Q: My starting design is a 122-residue nanobody against the capsid decoration protein of Getseptimavirus.

Target: MAIATTVYEDAHLIDLADYLASKGNRIALFYGDTRVGTVYADTTWGTSAAVTEGGVRLGRKPGSTVTINVGASVVPNGTVIDRYGVYNGTTLLRKVGLNIAAVVNDGSIAFSVDVTPVIKVGPKA

Starting design: QVQLVETGGGLVQAGGSLRLSCAASGNISSINVMGWYRQAPGKQRELVAAIFSNGETLYADSVQGRFTISRDNAKNAVYLQMNSLTPEDTAVYFCNAGVREGPGRGSSDDYWGQGTQVTVSS

The two are predicted to dock like this:
């Protein structure tokens, strides 16, 4: 006997994605729970839609790709930048895994990381 | 691949000026940052200045206000104007280019020039 799950209507999923976007658009980099310096770039949130991913209906709101420039010696050699954080000013709202981690082989060299953030909200698949 | 050629080094008296040039060739559309690094004998290599693809610049504290990095996109070149030079600026100066290989990628392959000697005499 299957247990019924919560089903959100598309308009509600879209409202949820819009709400999360309304709270902040500042993108910062993280390795684990450590923020990379104080650098950031502000995304522009695009159009929300309800989508099906992995058999689950989700609200999805993509952000514009941003480039975050990082100075020399901000992170140690061998740092693996594996997530981005979304901020409202100085308040961290969430950390989101990067699709591909950025490996910093030589931390003494300035570099940049491109992030295409996305909001996904809905029931667990 | 990216190849970098530095020019403009040499001997200059303290208080003088010098301009370094770094010309890039190859897959230059992939370059997201270029910069100058220097190494004096017995010291670790250090950042001097960097310029990012969006035009932002960084400077080491020791050169702030004296050195200016700039880019000429038509020539695929980056320049370092060095004013008010002191003997402490004596080093081999290296051009570096960081490249990105795709969206969401972090540190990509770095390319280095062969280095150019700058010597500041009193």
């Amino acid at each position: 006997m299957a247990i019924a799950t919560t089903v959100y209507e598309d308009a509600h999923l879209i409202d949820l994605a819009d709400y999360l976007a309304s709270k902040g658009n500042r993108i910062a980099l993280f390795y684990g729970d450590t923020r990379v310096g104080t650098v950031y770039a502000d995304t522009t949130w695009g159009t929300s839609a309800a989508v099906t991913e992995g058999g689950v209906r989700l609200g999805r709101k993509p952000g514009s790709t941003v480039t975050i420039n990082v100075g020399a010696s901000v992170v140690p050699n061998g740092t693996v930048i594996d997530r981005y954080g979304v901020y409202n000013g100085t308040t961290l709202l969430r950390k989101v895994g990067l699709n591909i981690a950025a490996v910093v082989n030589d931390g003494s060299i300035a570099f940049s990381v491109d992030v295409t953030p996305v909001i996904k909200v809905g029931p667990k698949a | 691949q990216v190849q970098l050629v530095e020019t403009g080094g040499g001997l200059v008296q303290a208080g003088g000026s010098l301009r370094l040039s770094c010309a890039a060739s190859g897959n230059i559309s992939s370059i997201n940052v270029m910069g100058w690094y220097r190494q004096a004998p017995g010291k670790q290599r250090e950042l001097v200045a960097a310029i990012f693809s969006n035009g932002e610049t960084l400077y080491a504290d020791s050169v702030q206000g004296r050195f200016t990095i700039s880019r000429d996109n038509a020539k695929n070149a980056v320049y370092l104007q060095m004013n008010s030079l002191t003997p402490e600026d004596t080093a081999v100066y290296f051009c570096n280019a960081g490249v990105r290989e795709g969206p969401g990628r972090g540190s990509s392959d770095d390319y280095w020039g062969q280095g150019t000697q700058v010597t500041v005499s009193s």

How does the nanobody sit on the target?

A: All structures and binding outcomes here come from computation, not measurement. Numbering runs sequentially along each chain, with no antibody scheme.

The binder lies against target strands and their adjoining loops. In CDR1, N32 hydrogen-bonds to target S112 and V33 rests on target A110. In CDR2, F52 lies against target N69, N54 and E56 hydrogen-bond to that same asparagine, and L58 touches target G71. In CDR3, R100 forms a salt bridge with target D114.

The framework contributes too. Y37 and W112 press against target I109, and Y37 also hydrogen-bonds to the backbone of target A110. L47 meets target A72, and R45 forms a salt bridge with target D106.

Q: How is binding affected by L58->E in the binder?

A: Positively, the predictions say. Leucine at this CDR2 position only rests against target G71. Glutamate keeps that contact and adds a hydrogen bond to the backbone of target A72. A carboxylate can accept a bond from an exposed backbone amide, which leucine cannot, and that probably helps on this loop. This mutant becomes the current lead.

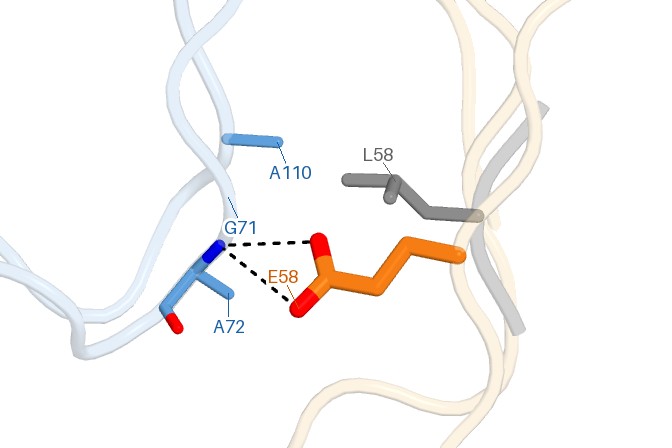
L58->E is shown by target G71, A72 and A110, with the old side chain gray, the new one orange and target residues blue. Only one of the repeated predictions is pictured each time, with dashes for its possible hydrogen bonds; some don't hold up in repeat predictions, and the text doesn't count them.

Q: Does the R105->D mutant improve binding to the target?

A: No; predicted binding is neither better nor worse. R105 in CDR3 leans on target I100, while the shorter aspartate only grazes it. Since even a charge reversal makes little difference, this side chain seems to contribute little. The current lead keeps R105.

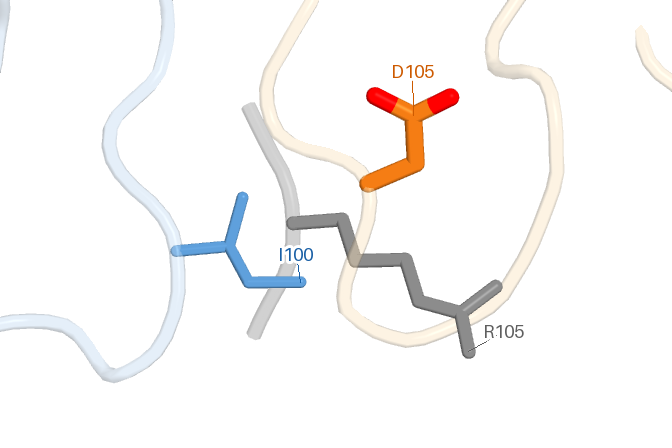
R105->D is shown next to target I100.

Q: Would R100->T help or hurt the interaction?

A: Neither, really, as modelled. Threonine in this CDR3 position still touches target D114 but gives up arginine's salt bridge to it. The ion pair may be worth little overall, as often happens when water competes for both charges. R100 stays.

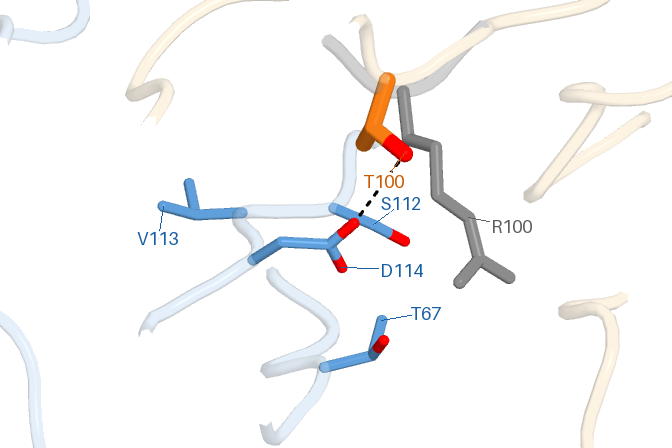
R100->T is shown with target T67, S112, V113 and D114.

Q: I'm worried F52->T might wreck binding. Should I be?

A: Yes, binding is predicted to worsen greatly. In the current lead, this CDR2 ring lies across target N69 and A110. With threonine, the binder cannot be placed reliably, so there are no new contacts to read. A small polar side chain presumably cannot cover the surface that the ring does. F52 stays.

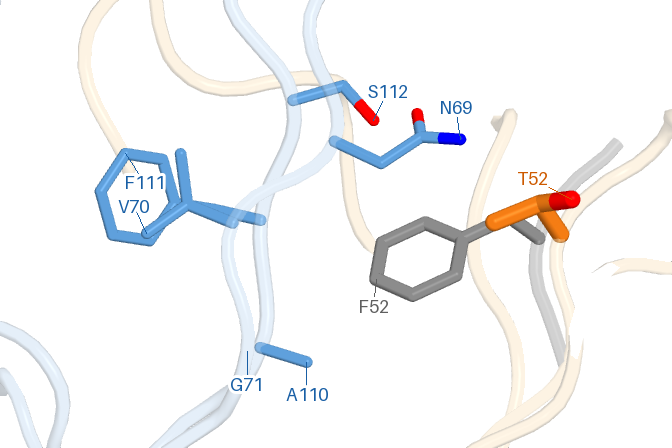
F52->T is overlaid on the current lead's pose, by target N69, V70, G71, A110, F111 and S112.

Q: What is the expected outcome of E58->S relative to the current lead?

A: Binding is likely impaired. Glutamate reaches target G71 and the backbone of target A72, whereas serine makes no lasting contact with the target. Serine can form hydrogen bonds, but it appears too short to reach this loop. The current lead keeps E58.

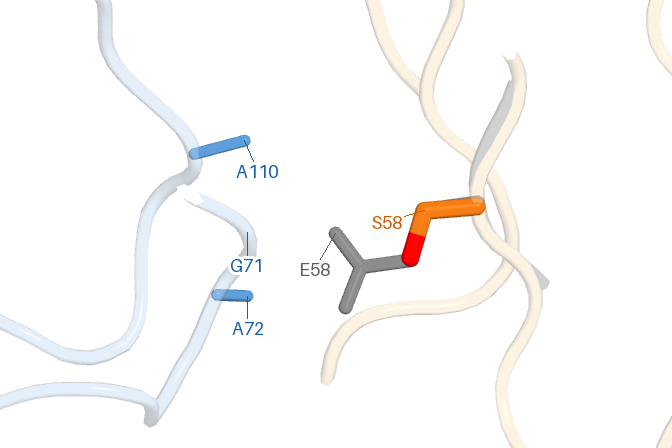
E58->S is shown with target G71, A72 and A110.

Q: And how does E58->F affect binding?

A: Negatively, and by a large predicted margin. No dependable bound arrangement emerges. Phenylalanine cannot make glutamate's hydrogen bond to target A72, and its rigid ring may also crowd the loop at target G71. The edit is dropped.

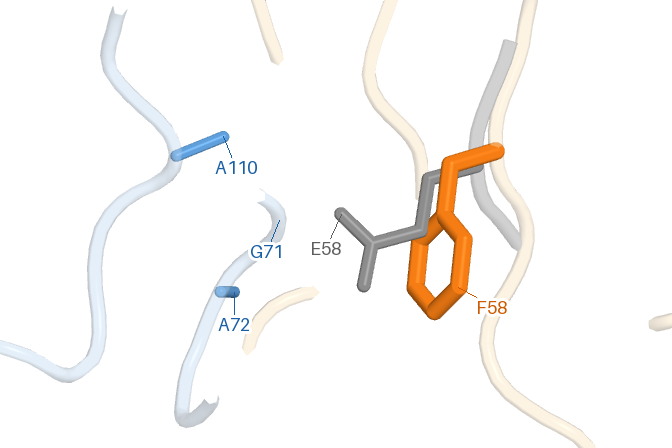
E58->F is overlaid on the current lead's pose, by target G71, A72 and A110.

Q: Is the E56->L mutant an improvement?

A: No, a large computed regression. E56 is one of the CDR2 residues that hydrogen-bond to target N69. Leucine's side chain has no polar group to do so, and the mutant's position on the target becomes uncertain. That suggests the target asparagine needs a polar partner here. E56 stays.

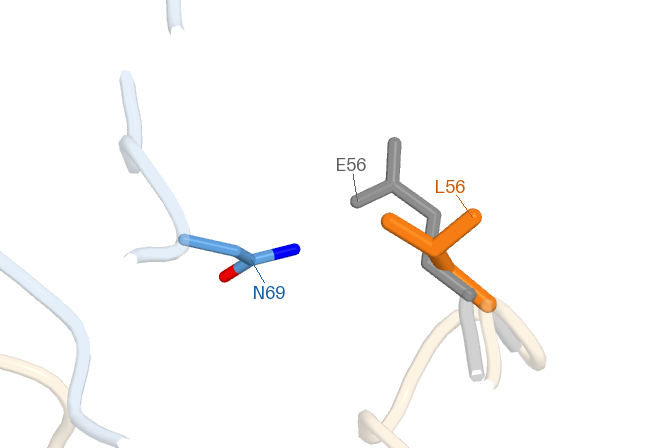
E56->L is overlaid on the current lead's pose, beside target N69.

Q: Would S107->G help or hurt?

A: Help, according to the prediction. S107 in CDR3 has no persistent target contact, and glycine only brushes target A102 and V103. The more telling change is next door, where binder S108 gains a backbone-to-backbone hydrogen bond with target V103. Glycine allows backbone angles that serine disfavors, so it may let the loop settle closer. This mutant becomes the current lead, carrying L58->E + S107->G.

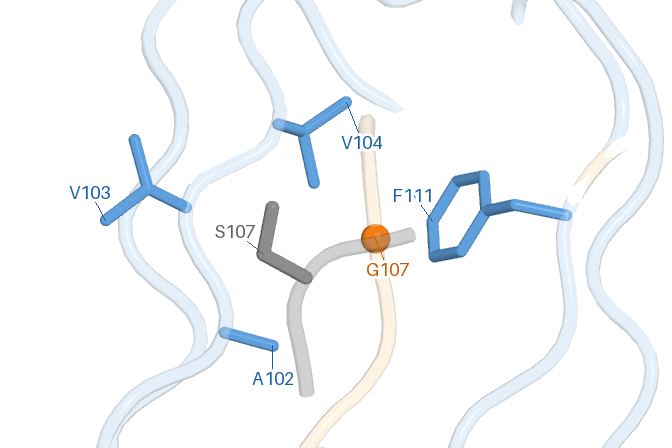
S107->G is shown with target A102, V103, V104 and F111.

Q: Should I worry about F52->T on this new background?

A: Yes, predicted binding again falls sharply. The ring that covers target N69 and A110 is gone, and the mutant has no trustworthy placement. The glycine in CDR3 apparently cannot make up for this loss in CDR2, so F52 remains.

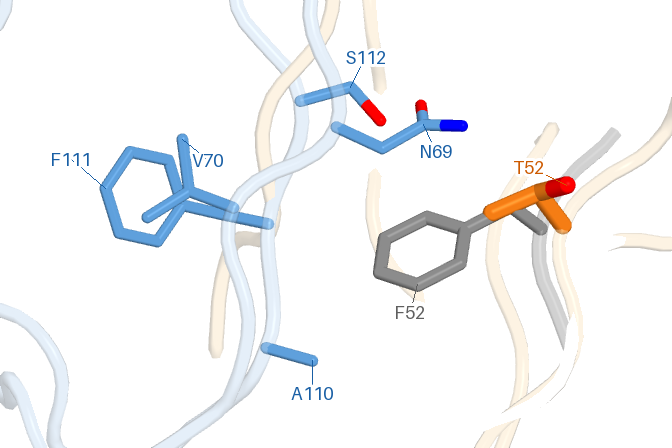
F52->T is overlaid on the current lead's pose, by target N69, V70, A110, F111 and S112.

Q: Give me the expected outcome of E58->W against the current lead.

A: Binding is likely to be severely impaired. Glutamate fits against target G71 and bonds to the backbone of target A72, but with tryptophan it is unclear how the binder sits at all. Together with the phenylalanine result, this suggests that bulky aromatics fit this loop poorly. E58 stays.

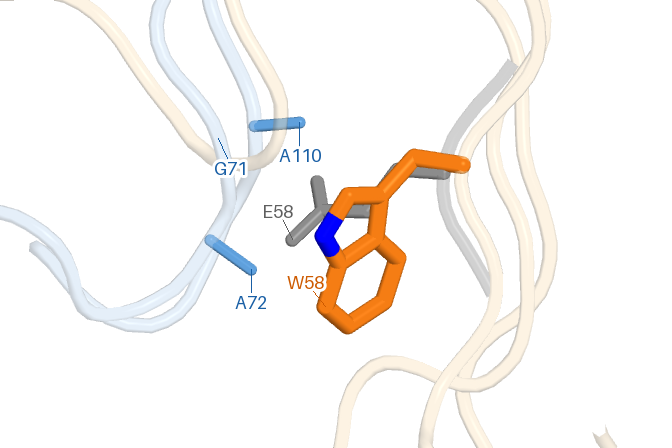
E58->W is overlaid on the current lead's pose, by target G71, A72 and A110.

Q: How is binding affected by D110->I?

A: Positively, in the model. The binder's aspartate, late in CDR3, hardly reaches target I109. Isoleucine sits against it, joining binder Y37 and W112. Replacing a charge with a hydrocarbon plausibly completes a hydrophobic cluster there. Binder S108 also shifts, losing its backbone bond with target V103 and gaining a hydrogen bond to the backbone of target S112. The current lead is now L58->E + S107->G + D110->I.

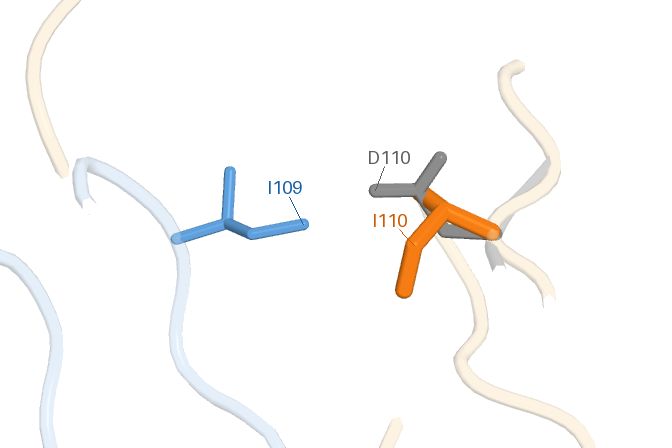
D110->I is shown next to target I109.

Q: Does the E58->N mutant represent an improvement?

A: No, a predicted regression. Asparagine keeps both the contact with target G71 and the bond to the backbone of target A72, so the local contacts don't explain it. Elsewhere, binder N32 gains a hydrogen bond to target S112, while binder S108 loses its bond to that residue's backbone. Glutamate's charge or extra length may matter, and it stays.

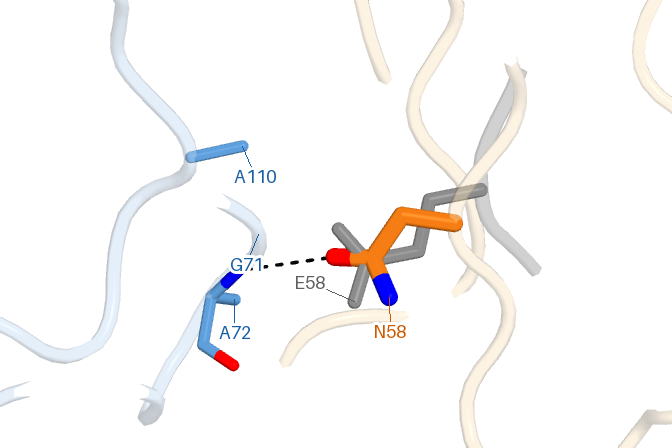
E58->N is shown with target G71, A72 and A110.

Q: Would I110->E help or hurt the interaction?

A: Hurt, as computed. The hydrophobic contact with target I109 goes, and the new carboxylate lands near target D106, where the like charges probably repel. Binder S108 also loses its bond to the backbone of target S112. Both acidic residues fare worse here than isoleucine, which is kept.

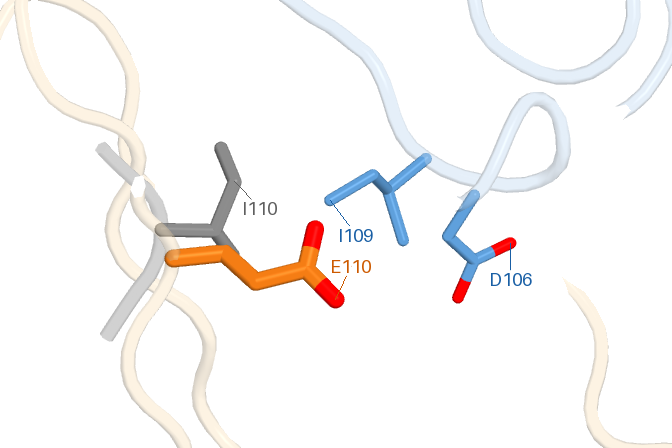
I110->E is shown with target D106 and I109.

Q: I'm worried N32->D could spoil binding. Should I be?

A: Yes, it is expected to weaken. Either residue at this CDR1 position rests against target S112, so that contact alone doesn't account for it. The mutant does lose the bond from binder S108 to the backbone of target S112. An added negative charge may also sit poorly on a strand bearing target D114, though that is a guess. N32 stays.

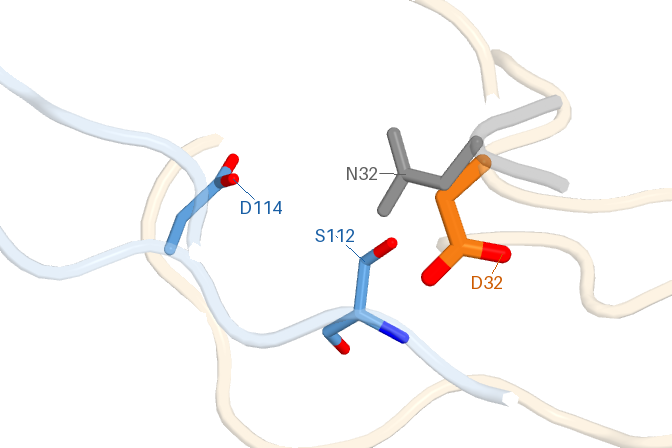
N32->D is shown with target S112 and D114.

Q: What should I expect from G107->S relative to the current lead?

A: Likely weaker binding. Glycine only skims target A102, while the restored serine hydrogen-bonds to the backbone of target V103. However, binder S108 loses its bond to the backbone of target S112. Glycine comes out ahead on both backgrounds, which suggests that loop shape matters more than serine's own bond. G107 is kept.

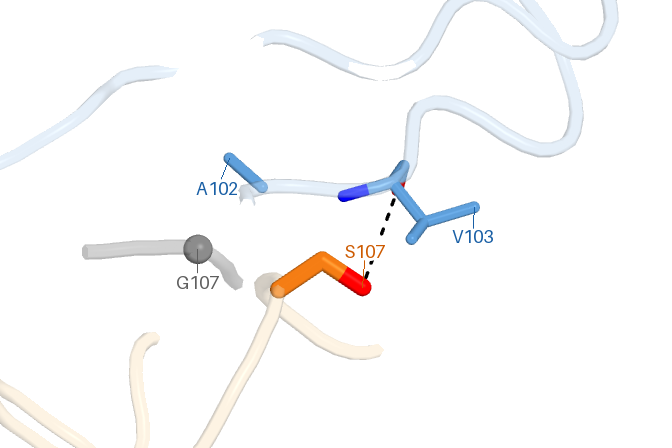
G107->S is shown with target A102 and V103.

Q: How does G106->I affect binding?

A: Negatively, by prediction. Binder G106 in CDR3 makes a backbone-to-backbone hydrogen bond with target D114. Isoleucine instead lies against target A102, and the bond from binder S108 to target S112 disappears as well. A branched side chain probably forces the loop off its path along the target strand. G106 stays.

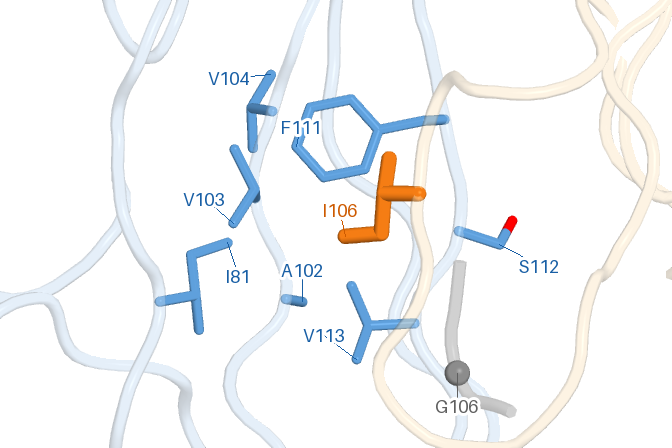
G106->I is shown with the old binder overlaid on the new pose, by target I81, A102, V103, V104, F111, S112 and V113.

Q: Which design is best overall?

A: The one carrying L58->E + S107->G + D110->I. It is predicted to bind far better than the start, and its interface is modelled with confidence.

Final design: QVQLVETGGGLVQAGGSLRLSCAASGNISSINVMGWYRQAPGKQRELVAAIFSNGETEYADSVQGRFTISRDNAKNAVYLQMNSLTPEDTAVYFCNAGVREGPGRGGSDIYWGQGTQVTVSS

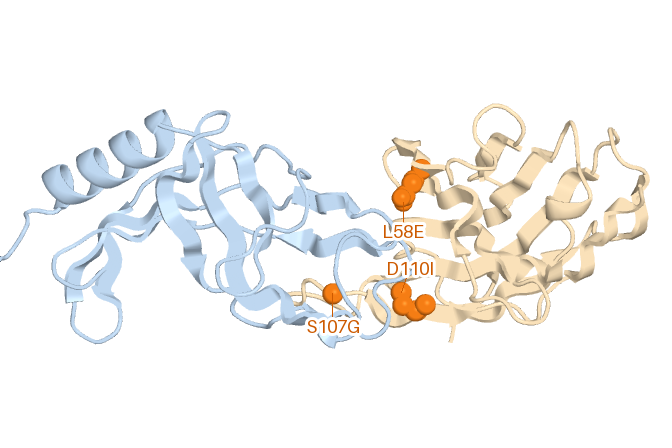
The whole final complex is shown with the target pale blue, the binder pale orange and the side chains that differ from the start as orange spheres.

Q: So what does this target want from a binder?

A: In CDR2, the predictions favor an aromatic F52 over target N69 and A110, a polar E56 bonding to target N69, and a long, acidic E58 reaching the backbone of target A72. In CDR3, they favor glycines at 106 and 107, which seem to let the loop bond to the backbone at target S112 and D114, and a hydrophobic I110 against target I109. Binder V33, Y37, R45, L47, N54 and W112 also line the interface, though no edit tests them. Binder R100 and R105 each tolerate the replacement tried.

The predictions argue against shrinking binder F52 to threonine, putting leucine at 56, or using aromatic or shorter side chains at 58. They also disfavor acids at binder positions 32 and 110, isoleucine at 106 and serine at 107, even though those two loop edits make new contacts of their own.